How does a nanobody hold on to a surface where nonpolar side chains sit among charges of both signs? That is the problem posed by this site on the archaeal large ribosomal subunit protein eL18. Its helices, strands and loops present phenylalanine, leucine, isoleucine and proline alongside lysine, arginine and glutamate, and covering any of them means displacing water.

Target sequence: MQHRAPTNPELADTIGFLKRKGRQTQTPLWTAVADYLGKSRRSRVVLNLGQVSRHASEGDTVVVPGKVLSSGDPAPKLTIAAFKFSPRALLKVEKAGGRCIPISRLVEENPSGTKVKLLR

Starting nanobody: QVQLQESGGGLVQAGGSLRLSCTTSGFTSSIKDLSWFRQAPGEEREFVGAIRWSDGRTYYADSVKGRFTISRDNAKNTFYLQMNSLKTEDTAVYYCAAFAFSRYDGSYLNYWGQGTQVTVSS

Backbone model:
């Protein structure tokens, strides 16, 4: 068995899943998320909670195609889907009544991507 | 080590009911969502529903809303899928799953049970 880029198996699986679901449901959002996740490590999305909150309102669902860090405060009751969260970001979002989930779970729960904001 | 074990599958007639159980063990305090998925032969695995560990909020796929209910019993480390008004298209292997983000580095951790067969006959 040979190793292929991306070398992280869960990242590769997530990208493949998103591309397949984007085609199956004709949802360009999932293809766009997959494209961002497939970029080189230096180009991958990293957002702090303050940055997320500037573009989100209470109760919104957002997808960050990368990692969420803990600086700033989250808007209340956000659902944030990302590939990774810093541990403090997880705690802050939960304390604000929100929910942190993997990107694949967001696709499974909401295949059409209705009212999902892509943040980058 | 987190482990998940489904039980309660079987053969049931259309219009009937069945209750599945998922017993959890191991490091359950890190788990954020407990969920049910199903997979029919030749199909991709499909989301059925989830329960958020912290407050018990539930989420359902449109195909099962109003017919299926997720609940939990914290004392038994078990959560349930109550399936009512069953249809032949509900025939599948049902899996329970859990996920957590690592408190150490924030990475995604995903755990799956082995599955339990549900067969709905006409």

All structures and binding outcomes here come from computational prediction, and none is measured. Residues are numbered sequentially along each chain, without an antibody numbering scheme. Every mutation is made in the binder, on the best design so far, called the template.

## Trial 1: F99L+R103P

What happens when CDR3 takes both F99L and R103P?

The modelled interaction gets stronger, and the pair enters the template. F99 lies against target I101, P102 and R105, whereas the smaller leucine keeps only P102. Position 103 grazes target P87 before and after. Elsewhere, binder F47 gains contact with target R105, binder R52 leaves target R99, and binder D33 no longer sits near the like charge of target E109. Relief of that repulsion may help, but neither mutation can be credited alone.

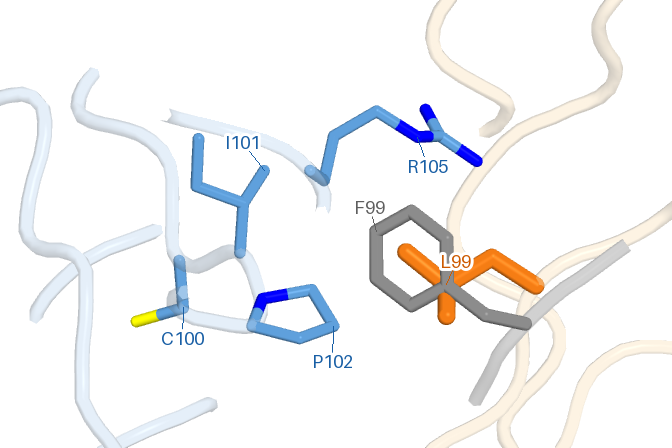
F99L is shown with target C100, I101, P102 and R105, with the old side chain gray, the new one orange and target residues blue. Each close-up shows one of several predicted models, with close polar atoms joined by dashes; the text goes by what most predictions agree on, which may be fewer bonds.

## Trial 2: S35L+S107F

How does the design fare with S35L in CDR1 and S107F in CDR3?

It ranks far lower, so the template stays. Binder S35 only brushes target R105, as S107 does target K84. With both enlarged, the binder cannot be placed reliably. Crowding is possible, but there are no dependable new contacts to show it.

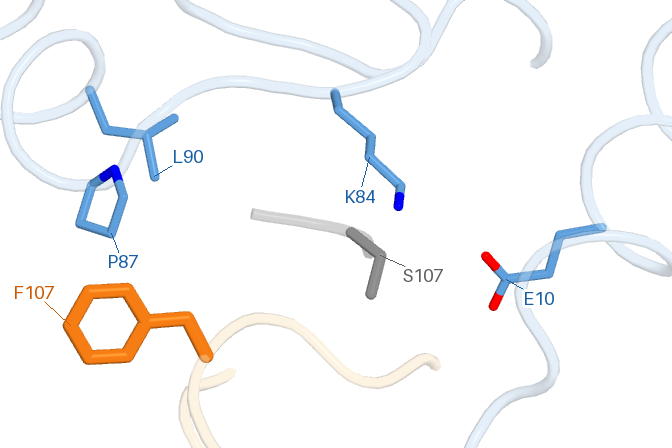
S107F is shown with target E10, K84, P87 and L90, with the variant laid onto the earlier design's pose.

## Trial 3: A50W+S54H

What do two aromatic side chains in CDR2, A50W+S54H, do?

The variant is predicted to bind worse and is dropped. Where alanine hardly reaches target R105, W50 rests on target R99 and hydrogen-bonds to E109. H54, however, gives up the serine's hydrogen bond to target E94 and finds no steady partner. Binder F47, Y59 and F101 lose their packing on target R105, R99 and P102, respectively. These losses may outweigh the gains, which include new packing by binder K32 and L99.

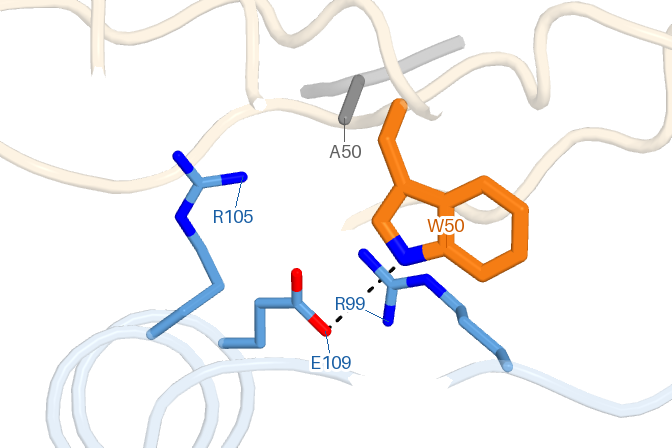
A50W is shown with target R99, R105 and E109.

## Trial 4: F101P

What follows from F101P in CDR3?

The design ranks far lower, and F101 is retained. Its ring covers a nonpolar patch formed by target F85, L90, C100, I101 and P102, while the proline variant has no trustworthy pose. Proline removes the aromatic surface and restricts the backbone, and either effect could be responsible.

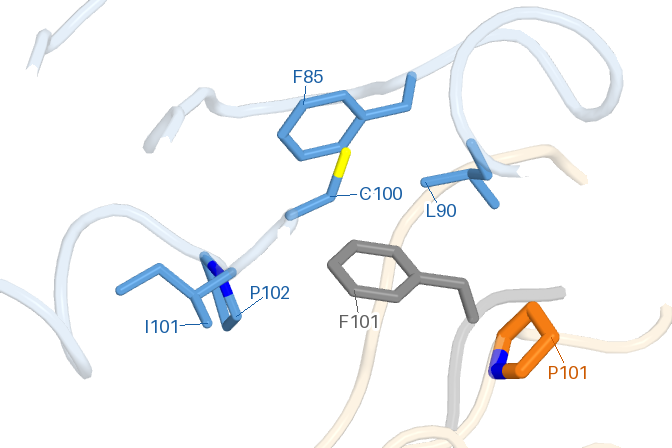
F101P is shown with target F85, L90, C100, I101 and P102.

## Trial 5: D105S

How does removing a CDR3 charge with D105S affect the design?

Predicted binding improves, and S105 joins the template. The aspartate only skims target K67, K84 and F85, forming no salt bridge with either lysine. S105 makes a backbone hydrogen bond with target K84. Binder F101 trades target C100, I101 and P102 for P87, binder P103 also settles on P87, and binder K32 reaches target L90. A small neutral residue may let CDR3 seat better along this target loop.

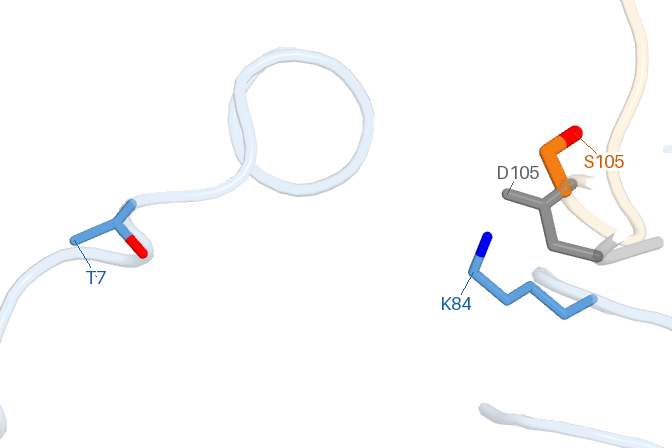
D105S is shown with target T7 and K84.

## Trial 6: Y108F

What is the effect of Y108F, which removes a hydroxyl from CDR3?

The variant ranks higher and becomes the template. Y108 contacts target F85, I101 and P102 and hydrogen-bonds to the backbone of C100. Phenylalanine forfeits that bond but keeps the packing and extends it to target L90 and C100. This suggests that the patch suits a wholly nonpolar ring, since burying a hydroxyl can cost more than its hydrogen bond repays.

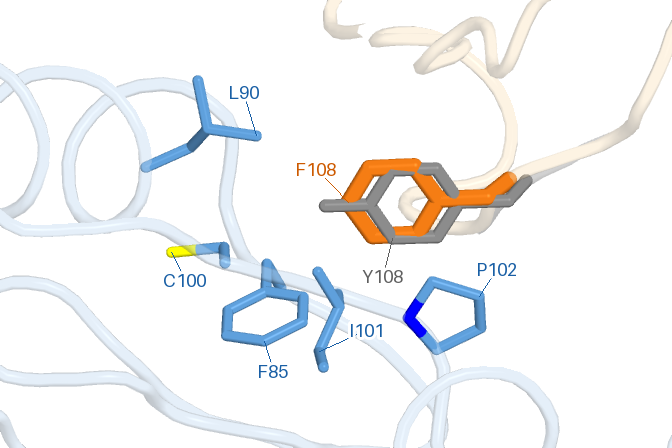
Y108F is shown with target F85, L90, C100, I101 and P102.

## Trial 7: G106Y

What happens when G106Y puts a large side chain on a CDR3 glycine?

The ranking is essentially unchanged, and the template keeps glycine. Both residues form a backbone-to-backbone hydrogen bond with target F85. Tyrosine also lies along target K84, F85, S86 and P87, so there appears to be room, but the added contact brings no clear predicted benefit.

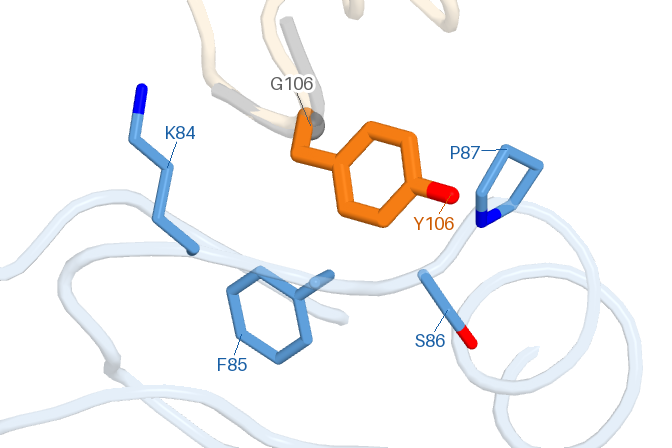
G106Y is shown with target K84, F85, S86 and P87.

## Trial 8: A50Q

How does the polar mutation A50Q fare in CDR2?

The modelled interaction gets weaker, so alanine stays. In place of alanine's faint contact with target R105, glutamine hydrogen-bonds to target E109, and binder F47 comes off R105. The same exchange accompanies W50 in trial 3, suggesting that larger residues here disturb useful framework packing.

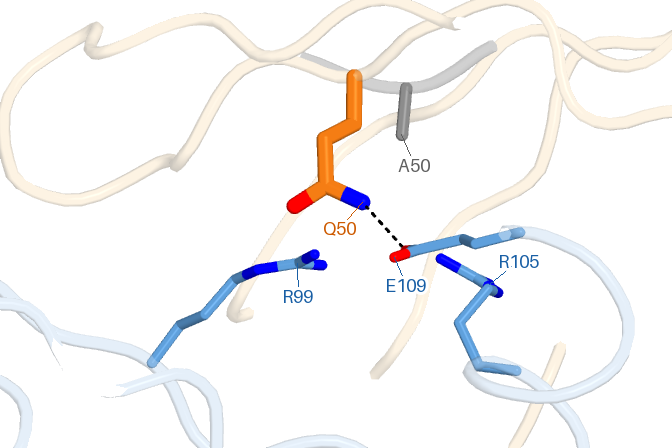
A50Q is shown with target R99, R105 and E109.

## Trial 9: F108W

What comes of enlarging the CDR3 ring with F108W?

The variant is predicted to bind far worse and is set aside. Tryptophan touches the same target residues as phenylalanine, namely F85, L90, C100, I101 and P102, so the contacts do not explain the drop. The larger ring may simply fit less comfortably.

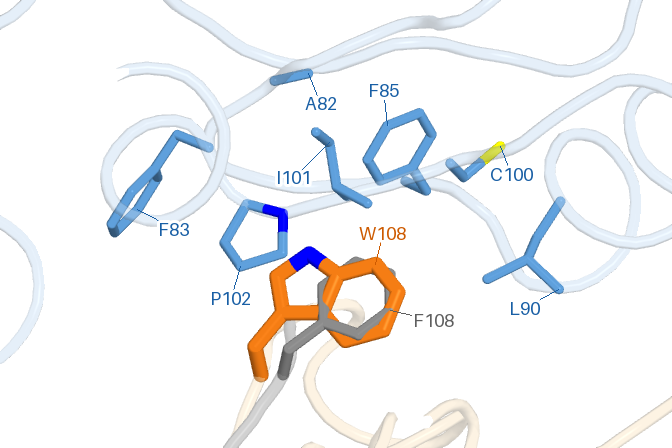
F108W is shown with target A82, F83, F85, L90, C100, I101 and P102.

## Trial 10: F108V

What about a smaller, branched side chain, F108V?

It ranks far below the template, which is kept. Valine still reaches target F85 and P102 but misses L90, C100 and I101. In the binder framework, E44 loses its links to target R20 and Q24, and F47 leaves target R105. New contacts, such as binder L99 on target I101, apparently cannot replace the ring.

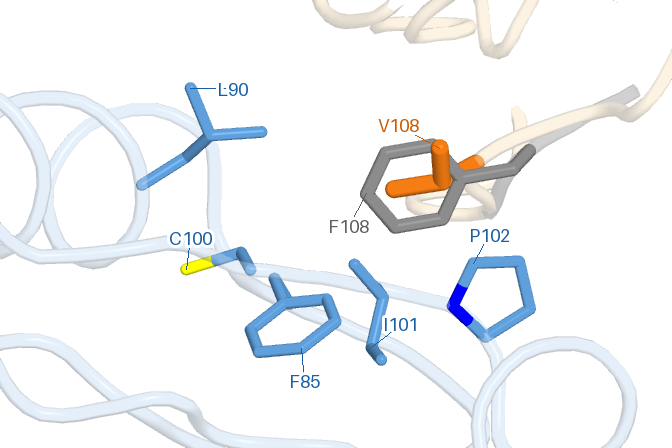
F108V is shown with target F85, L90, C100, I101 and P102.

## Trial 11: S35W+P103W

What results from placing tryptophans in CDR1 and CDR3 with S35W+P103W?

The modelled interaction gets much weaker, and neither mutation is kept. Unlike serine, W35 presses on target R105 and hydrogen-bonds to E109, while W103 extends proline's contact with target P87 to L90 and L91. Target R105 gains binder F37 and N110 as partners but loses its salt bridge with binder D33 and its packing with F47. That rearrangement may be costly, though the two mutations' effects cannot be separated.

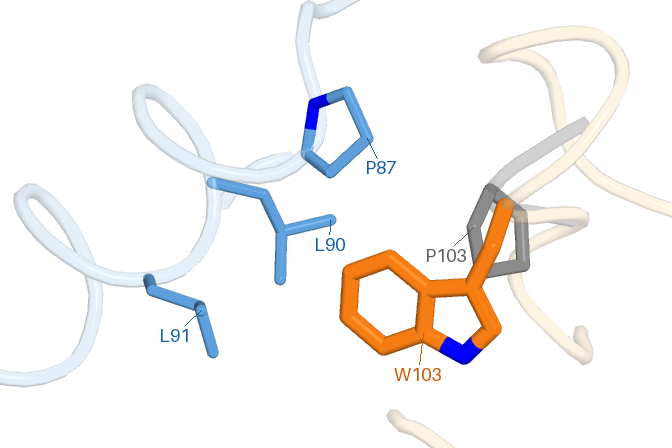
P103W is shown with target P87, L90 and L91.

## Trial 12: L99F+G106S

How does CDR3 respond when the reversal L99F is combined with G106S?

Predicted binding is far worse, leaving the template unchanged. F99 adds target R105 to leucine's contact with P102. S106 preserves the backbone hydrogen bond with target F85 and adds packing on K84. These contacts do not account for the fall, and neither mutation is tested alone.

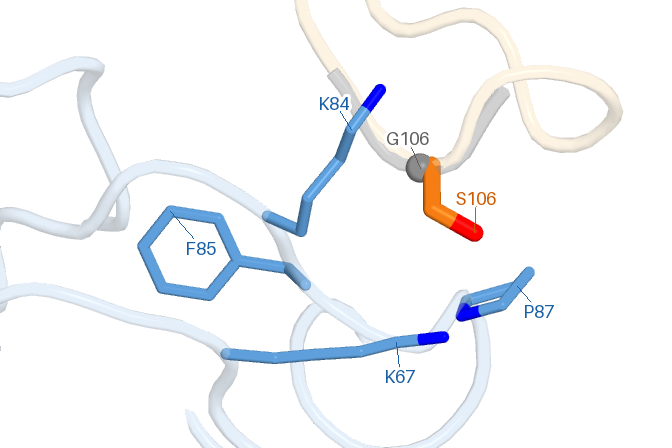
G106S is shown with target K67, K84, F85 and P87.

## Trial 13: F108T

What does a small polar residue, F108T, do in CDR3?

The design ranks far lower and is discarded. Of the target patch beneath phenylalanine, threonine retains only P102, and the binder shifts. Binder F101 gains target I101 and binder R57 bonds to the backbone of target G97, but binder K32, E44 and F47 lose interactions with target L90, R20 and E108, respectively. The ring seems to help position the whole interface.

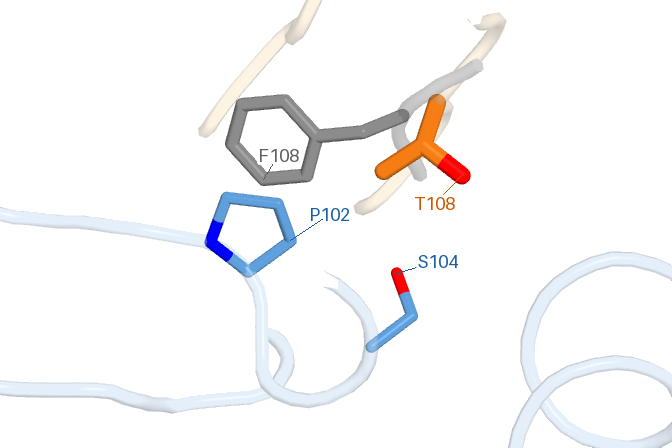
F108T is shown with target P102 and S104, with the old binder laid onto the new pose.

## Trial 14: S107G

What happens when S107G removes a CDR3 side chain?

The modelled interaction holds about level, and serine remains in the template. S107 only lightly touches target E10, F83 and K84, and glycine still brushes the latter two. The serine side chain probably contributes little.

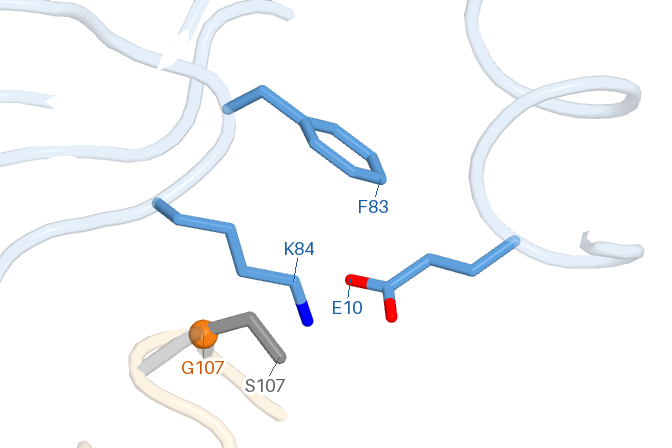
S107G is shown with target E10, F83 and K84.

## Trial 15: F108E

How does a negative charge in CDR3, F108E, fare?

The variant ranks far lower, and F108 stays. Phenylalanine spans target F85, L90, C100, I101 and P102, whereas with glutamate no reliable arrangement emerges. A likely reason is that a carboxylate is costly to strip of water and cannot replace the ring's nonpolar packing.

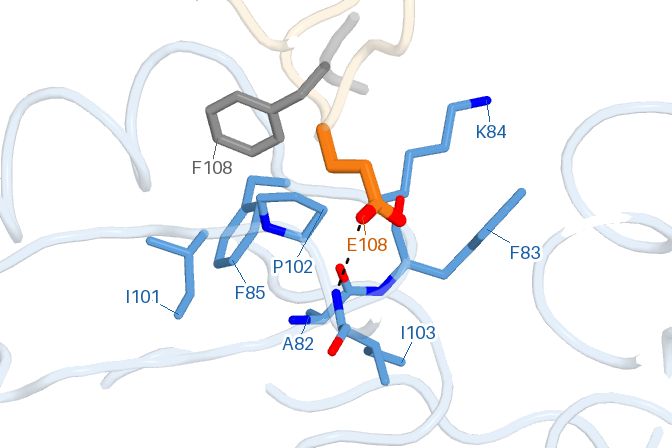
F108E is shown with target A82, F83, K84, F85, I101, P102 and I103.

## The resulting design

The best design overall carries F99L+R103P+D105S+Y108F. It ranks far higher than the starting nanobody, and its interface is predicted with confidence.

Final sequence: QVQLQESGGGLVQAGGSLRLSCTTSGFTSSIKDLSWFRQAPGEEREFVGAIRWSDGRTYYADSVKGRFTISRDNAKNTFYLQMNSLKTEDTAVYYCAALAFSPYSGSFLNYWGQGTQVTVSS

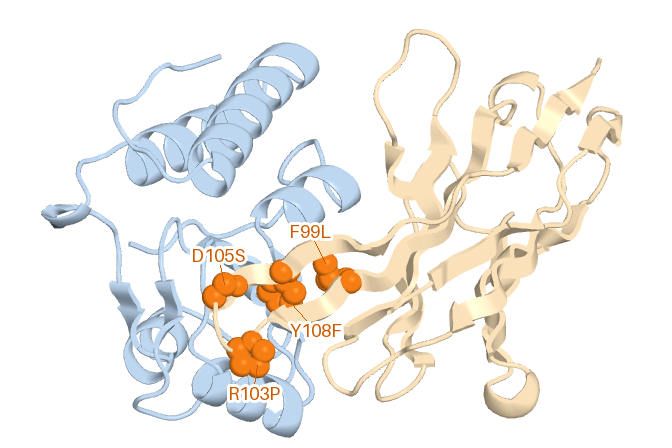
The whole final complex is shown with the target pale blue, the binder pale orange and side chains that differ from the start as orange spheres.

## What this target wants

The predictions favor a CDR3 that covers the target's nonpolar patch with two phenylalanines. Binder F108 spans target F85, L90, C100, I101 and P102. Tyrosine there ranks lower, and tryptophan, valine, threonine and glutamate far lower. Binder F101 covers target F85, P87 and L90, and proline is a poor substitute.

Along the target loop, the predictions favor serine over aspartate at binder position 105. Binder position 106 pairs its backbone with target F85 and accepts glycine or tyrosine, while 107 accepts serine or glycine. Binder L99 and P103 are supported as a pair.

Around this core, the favored design has salt bridges from binder K32 to target E94, binder D33 to target R105, and binder E44 to target R20 and K21. Binder F37 and F47 rest on the target helix bearing E108, and binder R52 and Y59 hydrogen-bond to target G98 and R99, respectively.

The predictions argue against enlarging binder A50 and, less certainly, S35, which changes only in pairs. At this site, extra bulk often adds contacts without improving predicted binding, so a close fit is favored over a larger side chain.